Student: The target is a cyclase from an Actinomycetes bacterium, possibly just one domain of it, and the binder is an 89-residue helical miniprotein.

Target: MSEQAKERIRIDATIEKCFATLIDFASYPEWAGDLKEVHVVESDSEGRATVVEFRAAAMGRSTTYQLAYDYSAAPGRLSWSLVTGDLPRELDGAYVLTPAADGSSATDVEYELAVDLVYPIPGFVKRRAEGRIIKTALSELKARVEGSPRPVDED

Starting binder: GDEEIEELFRKLIRAFRRWYKRNPEALEELSRAFEEIEGRPFDVDSDEQIDEVLRPILAALFGYSEDELREEMRDLIDLLEEFEEEEAQ

Predicted complex (target, then binder):
């Protein structure tokens, strides 16, 4: 089966700001370049999205999948598992957010991802793809969080 | 330009086809999955069907600038061909 991939990055923002960005699914198409459409399918009684549908596209092709989100360890961890998808058979992952140990207000963000597809491909291709997905996701999150103003309810 | 990218993509399709032909368990699994998903048999000799399998994967995973896409495609082609040479020994 699949080998899991993980990477981490430091984001110069609080855990609260990082987490708020991660759960603002409707805004993902604004900053996650591969995600063209994002739709909340289910929410819990507190209004948090628990099932989200994504359409990822590039080079004239796309794939659609739904992820179920687990908030039980929020805000230090946001994890998900695949509900259904046209191409992925496994797309489970997590963000793990830890305050920087250096006394700053920064956050260390780790991204874990396990990908398995309905079509078998060479393992080295899969590993390159996982690495690219993770590095791109972390880089885009950092750019979004560090380049955006504080949430409006904090004026 | 665009002509070079299309040529590289055609080479990549051929390299993946060769890989599947040399890995019969993977080809069998691909064929079953393709038929379940697309509702028709898989033909490994069809460029269109290889493209249908691979392009969405590559697009979702390698949304690079044109220059980076070119480099990644060359790298993958080289790696797949190198893999073939080792297996042919």

Where do they meet?

Tutor: At a site comprising the target's Val118 to Pro122 loop, the helix carrying Phe124, Val125, Arg128, Ala129 and Arg132, and a neighboring patch around Met59 and Arg61. Every structure and binding outcome here is predicted, not measured. Each mutant is compared with the template, the best design so far, and substitutions are always in the binder.

Student: Does Gln49His gain or lose affinity?

Tutor: Neither; predicted affinity is conserved, so the template stays. In this helix 3 position, neither side chain makes steady contact with the target.

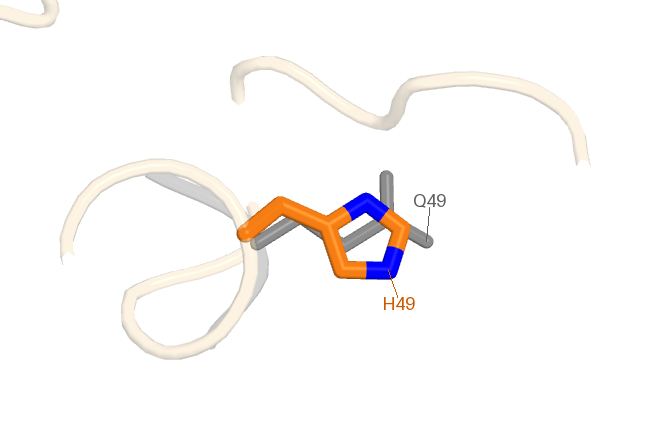
Gln49His, with no target residue near enough to draw; close-ups show the old side chain gray, the new one orange and target residues blue. Throughout, dashed lines are the polar contacts of just the one model drawn; the text goes by what most predictions agree on, which may be fewer bonds.

Student: Does Arg55Phe help or harm binding?

Tutor: Neither, really, in the prediction. Arg55, in helix 3, lies near the target's like-charged Arg61. Phenylalanine removes that pairing and touches target Met59, Arg61 and Ser62, yet the extra contact brings no clear benefit. Arg55 stays.

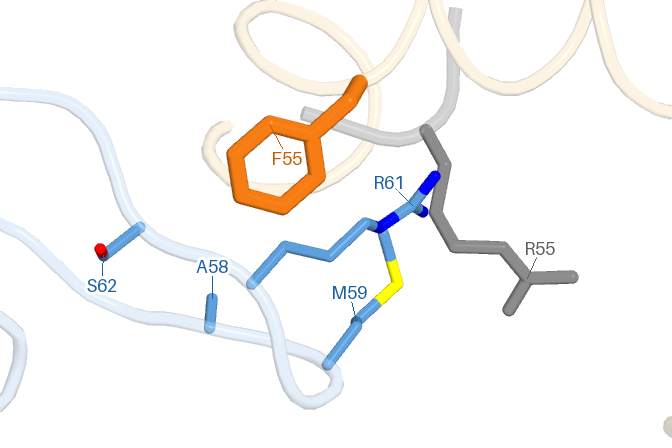
Arg55Phe with target Ala58, Met59, Arg61 and Ser62.

Student: Does Phe62Gln with Leu76Met impair binding?

Tutor: Yes, predicted binding is impaired. Phe62, in helix 3, rests against target Arg128 and Ala129, whereas glutamine sits by target Ala56. Met76, in helix 4, makes firmer contact with target Val125, but the binder's Leu61 loses target Ala129. Weaker packing against the target helix may be responsible, though neither substitution is isolated.

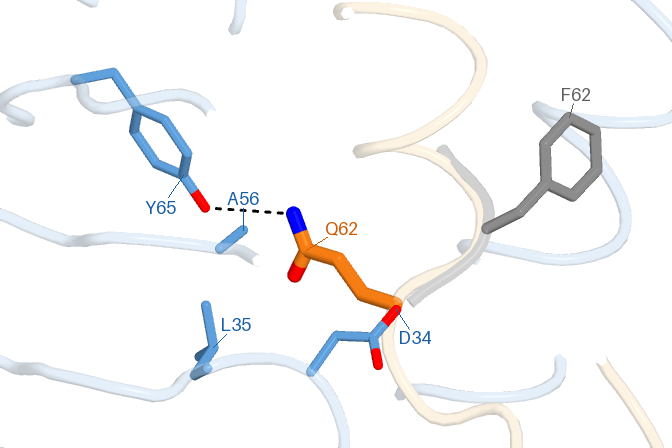
Phe62Gln, the old binder laid onto the new pose, with target Asp34, Leu35, Ala56 and Tyr65.

Student: How does affinity change with Leu30Asp and Phe62Ile?

Tutor: Predicted affinity falls sharply, and no reliable binding arrangement emerges, so there are no new contacts to interpret. Leu30, in helix 2, normally covers target Tyr119 and Pro120. Burying a charge there would probably be costly, but the Phe62 ring is gone too.

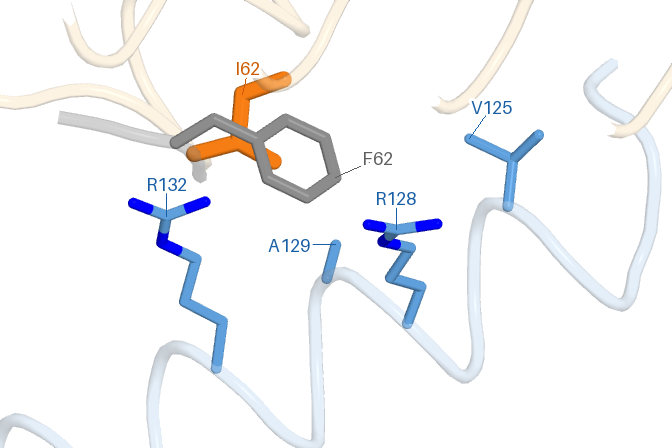
Phe62Ile with target Val125, Arg128, Ala129 and Arg132.

Student: What is the net effect of Ala59Trp?

Tutor: A predicted net gain, making this mutant the template. The helix 3 alanine touches target Ala58 and Met59; tryptophan lies against Met59 and reaches Arg61. The binder's Glu66 also picks up target Met59, although Phe16 loses target Val125. The broad ring plausibly helps in this setting by covering those long side chains.

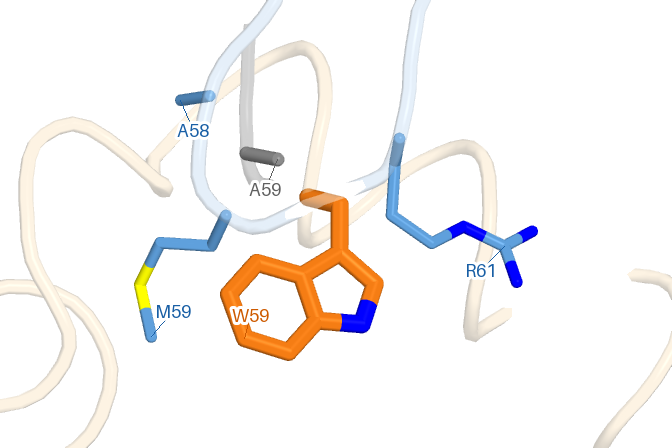
Ala59Trp with target Ala58, Met59 and Arg61.

Student: Does Phe16Val with Phe62Trp weaken the interaction?

Tutor: Yes, it is predicted to weaken greatly. In helix 1, valine loses Phe16's hold on target Ile121 and Pro122. Trp62 leaves the target helix for Asp34 and the stretch around Met59, hydrogen bonding to the target's Ala57 backbone. The binder shifts, and Trp19, Ala33 and Ile57 lose contacts with the target loop. The new contacts apparently cannot replace the old fit.

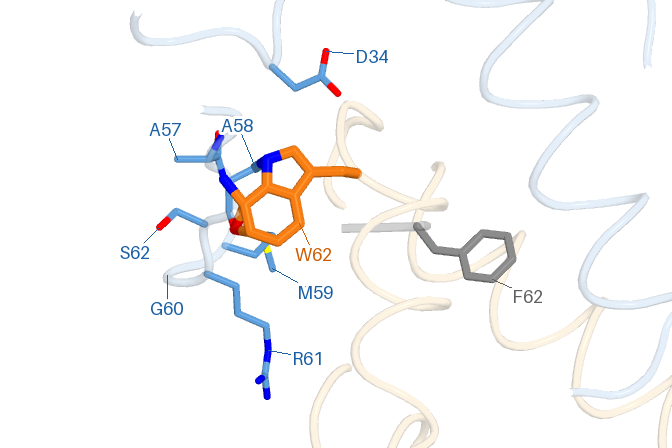
Phe62Trp with target Asp34 and Ala57 through Ser62.

Student: Does Phe62Leu alone gain or lose affinity?

Tutor: It loses predicted affinity. Phenylalanine fits against target Val125, Arg128 and Ala129, while leucine only grazes target Asp34 and Arg132, and the binder shifts. Hydrophobicity alone seems insufficient; the ring's size and flat shape probably matter.

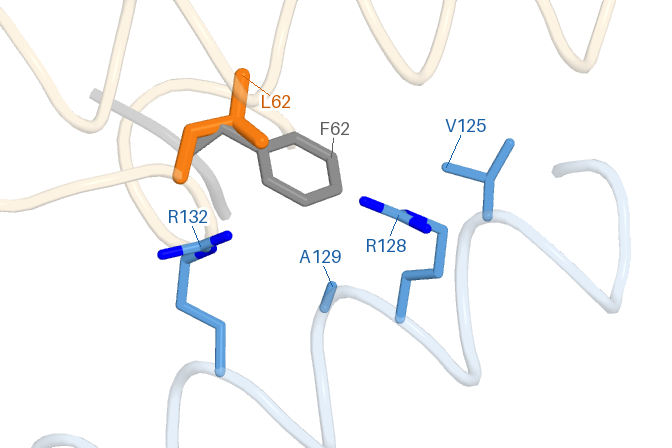
Phe62Leu with target Val125, Arg128, Ala129 and Arg132.

Student: Does Ala60Phe with Leu80Phe help or harm?

Tutor: It helps predicted binding, and both enter the template. Ala60, in helix 3, hardly reaches target Leu87, but phenylalanine fills a pocket lined by target Thr63, Tyr65, Leu87, Pro88, Leu91 and Leu117. In helix 4, Phe80 keeps leucine's contact with target Phe124 and adds Pro122 and Val125. Both rings bury largely nonpolar surface, so either or both could explain the gain.

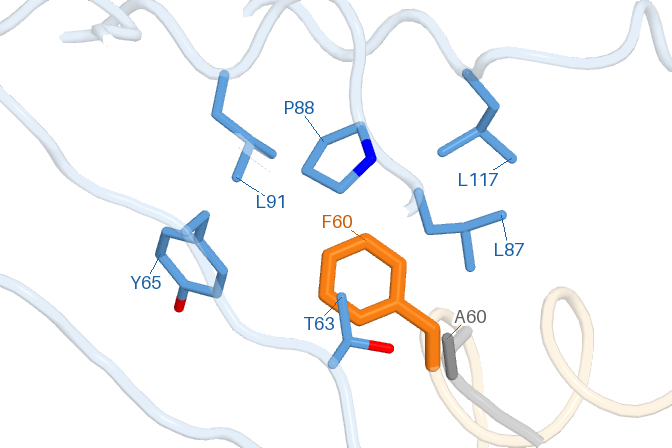
Ala60Phe with target Thr63, Tyr65, Leu87, Pro88, Leu91 and Leu117.

Student: Do Ala26Glu, Ile57Thr, Phe60Ile and Phe83Tyr together impair binding?

Tutor: Yes, modelled binding is impaired. Ile60 retains only target Thr63 and Leu87 from the pocket. Nearby, Thr57 merely brushes target Leu117, Tyr119 and Ile121, which isoleucine covers well. Glu26 and Tyr83 keep their predecessors' partners, target Pro120 and Phe124 respectively. Lost hydrophobic bulk in helix 3 is the likeliest cause.

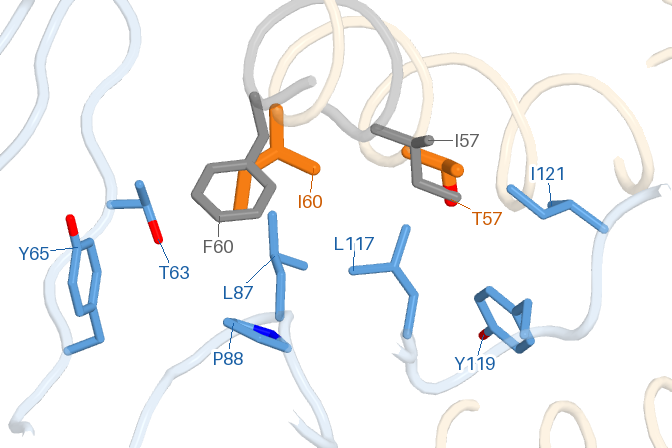
Phe60Ile and Ile57Thr with target Thr63, Tyr65, Leu87, Pro88, Leu117, Tyr119 and Ile121.

Student: Describe the change in affinity from Leu79Glu.

Tutor: Predicted affinity holds steady, and the template is unchanged. This helix 4 glutamate still touches target Phe124 and adds a salt bridge to target Arg128. The cost of taking charged groups out of water may offset their attraction.

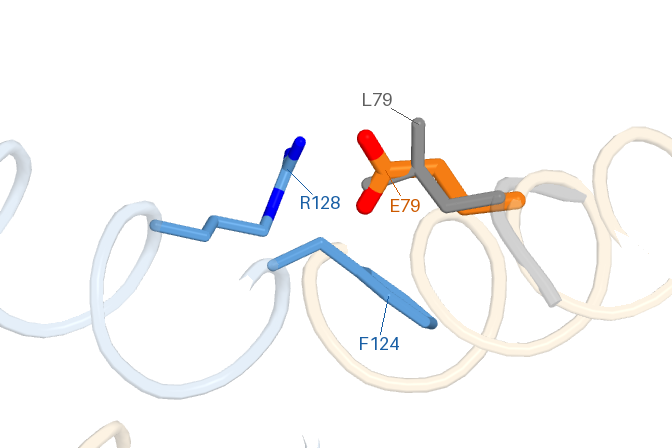
Leu79Glu with target Phe124 and Arg128.

Student: What is the net effect of Ile57Leu, Trp59Ala, Glu72Phe and Phe80Leu?

Tutor: A predicted net loss. Leu57 loses target Ile121, Ala59 keeps only target Ala58, and Leu80 gives up target Pro122 and Val125. Phe72, in helix 4, touches target Arg132 but cannot make glutamate's salt bridges to it and Arg128. With so much lost together, no single substitution can be blamed.

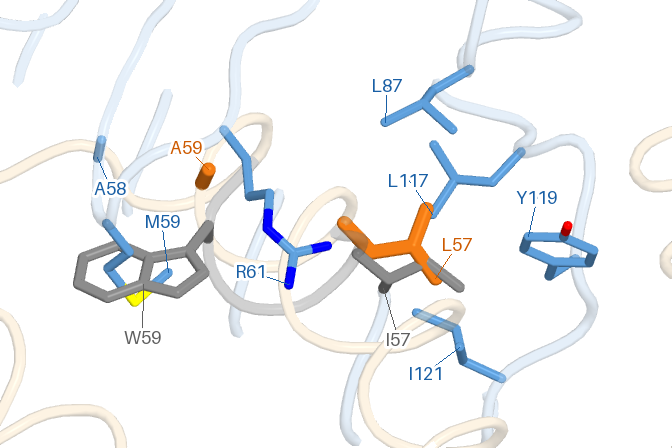
Ile57Leu and Trp59Ala with target Ala58, Met59, Arg61, Leu87, Leu117, Tyr119 and Ile121.

Student: Does Tyr64Leu with Glu72Phe weaken the interaction?

Tutor: Yes, in the model it does. Tyr64, in a binder loop, touches target Asp34 and Thr136; leucine meets target Arg132 instead. Phe72 trades its predecessor's salt bridges for packing against target Arg128 and Ala129. As in the previous mutant, the binder's Phe62 loses target Val125 and Arg128, so a ring at 72 may crowd it.

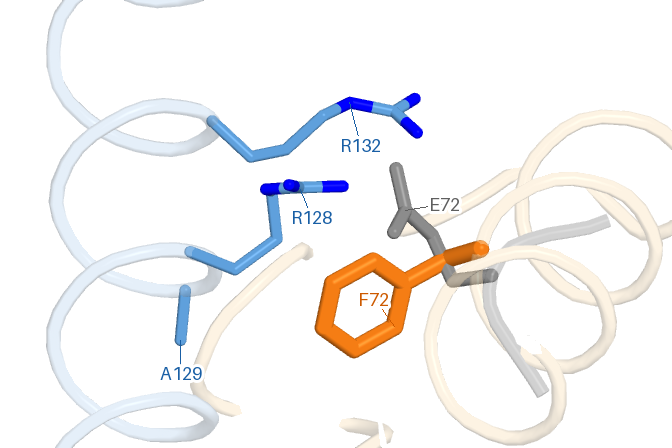
Glu72Phe with target Arg128, Ala129 and Arg132.

Student: Does Phe16Thr with Pro56Glu gain or lose affinity?

Tutor: It is expected to lose affinity. Threonine gives up Phe16's contacts with target Ile121, Pro122 and Val125, and the binder's Trp19, Ala26 and Leu30 also lose loop contacts. Position 56, in helix 3, only skims target Arg61 and Leu87 either way. That points toward Phe16 as a support for the grip on the loop, without proving it.

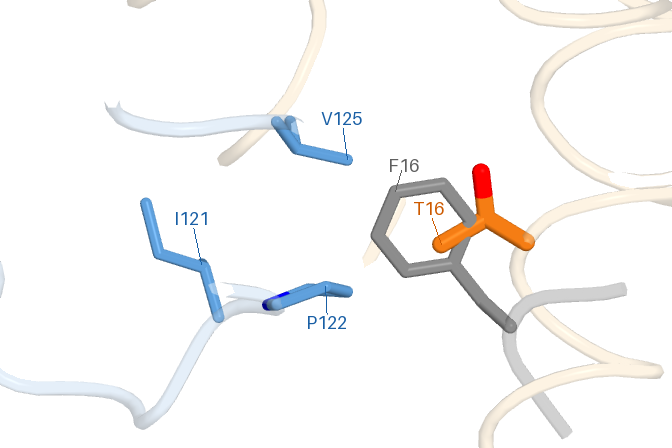
Phe16Thr with target Ile121, Pro122 and Val125.

Student: Does Ile37Leu with Val53Arg help or harm?

Tutor: It harms predicted binding. Ile37, in helix 2, covers target Val118 and Tyr119, while leucine scarcely reaches Tyr119. Arg53, in helix 3, keeps valine's contact with that tyrosine and adds a hydrogen bond, but the binder's Phe34 loses the tyrosine and Ile57 loses target Ile121. A snug nonpolar fit seems worth more here than the added bond.

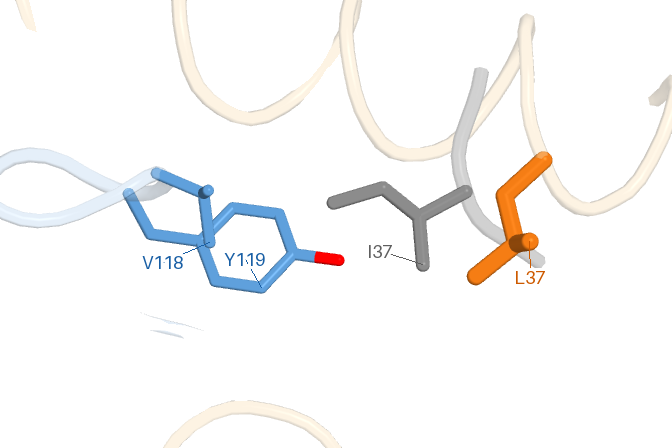
Ile37Leu with target Val118 and Tyr119.

Student: Do Trp59Ala, Glu72Gln, Leu79Glu and Phe83Tyr together impair binding?

Tutor: No, they improve predicted binding, and this becomes the template. Gln72 replaces glutamate's salt bridges with a hydrogen bond to target Arg128, while Glu79 forms a salt bridge to that arginine. Tyr83 stays against target Phe124. Ala59 surrenders tryptophan's contacts with target Met59 and Arg61, so that ring is dispensable here. Elsewhere, Phe60 gains target Ala56, and the Leu61 backbone hydrogen bonds to target Arg132. The rearranged polar contacts may help, but Leu79Glu alone made no clear difference, so the credit belongs to the combination.

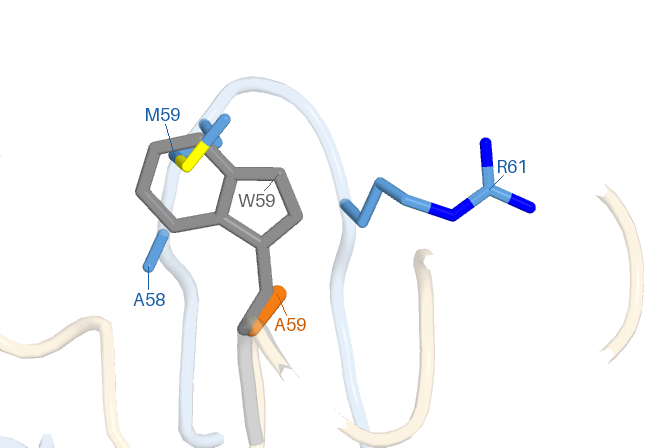
Trp59Ala with target Ala58, Met59 and Arg61.

Student: How does affinity change with Phe62Thr?

Tutor: Predicted affinity falls. Thr62 makes a backbone hydrogen bond to target Arg132 but abandons target Val125, Arg128 and Ala129, and the binder's Phe16, Pro56 and Phe60 each lose contact too. As with leucine, the smaller side chain seems unable to seat the binder as phenylalanine does.

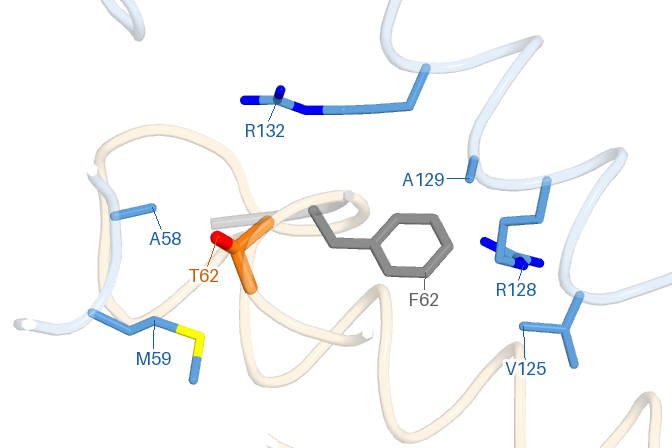
Phe62Thr with target Ala58, Met59, Val125, Arg128, Ala129 and Arg132.

Student: What is the net effect of Glu38Arg, Leu76Thr, Glu79Tyr and Phe80Met?

Tutor: A net loss in modelled binding. Position 38, in helix 2, remains marginal to target Tyr119. Thr76 loosens leucine's contact with target Val125 and Arg128, Tyr79 forfeits the salt bridge to Arg128, and Met80 keeps target Phe124 but loses Pro122 and Val125. The helix 4 losses probably add up.

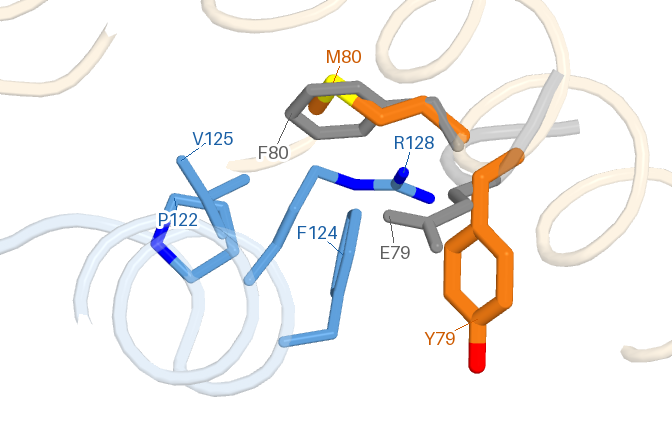
Phe80Met and Glu79Tyr with target Pro122, Phe124, Val125 and Arg128.

Student: Which design is best overall?

Tutor: The current template, which differs from the start by Ala60Phe, Glu72Gln, Leu79Glu, Leu80Phe and Phe83Tyr. It is predicted to bind far better than the start, with a confidently modelled interface.

Final binder: GDEEIEELFRKLIRAFRRWYKRNPEALEELSRAFEEIEGRPFDVDSDEQIDEVLRPILAFLFGYSEDELREQMRDLIDEFEEYEEEEAQ

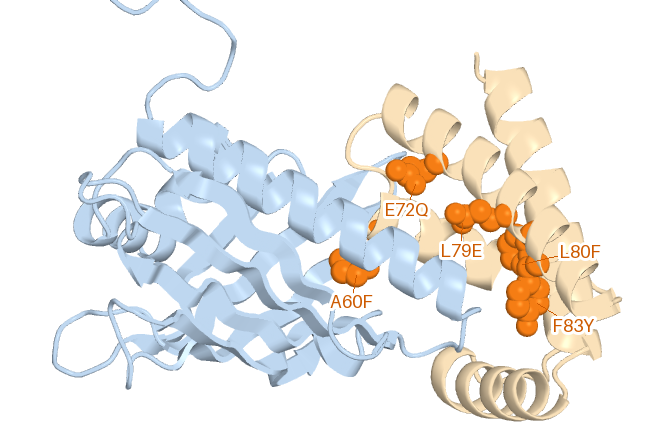
The final complex, target pale blue and binder pale orange, with side chains that differ from the start as orange spheres.

Student: So what does this target want from a binder?

Tutor: The predictions favor well-fitted hydrophobic side chains, with polar partners for the target's Arg128. The clearest case is the binder's Phe62, against target Val125, Arg128 and Ala129: every mutant replacing it fares worse, including those that change nothing else.

The other preferences rest on combined substitutions and contacts. They favor Phe60 in the pocket by target Tyr65 and Leu87, Phe16 and Phe80 around target Pro122 and Val125, and nonpolar Leu30, Ile37, Val53 and Ile57 around the loop bearing target Tyr119. In helix 4, they favor Leu76 against target Val125, with Gln72, Asp75 and Glu79 around target Arg128. Binder positions 49 and 55 tolerate the changes tried, and tryptophan at 59 helps in one setting without being essential.

The predictions argue against shrinking the buried rings, putting charged or polar side chains into the cluster around the target loop, and placing phenylalanine at binder position 72. They also suggest that an extra hydrogen bond or salt bridge is no assurance of higher predicted affinity, especially when it costs packing.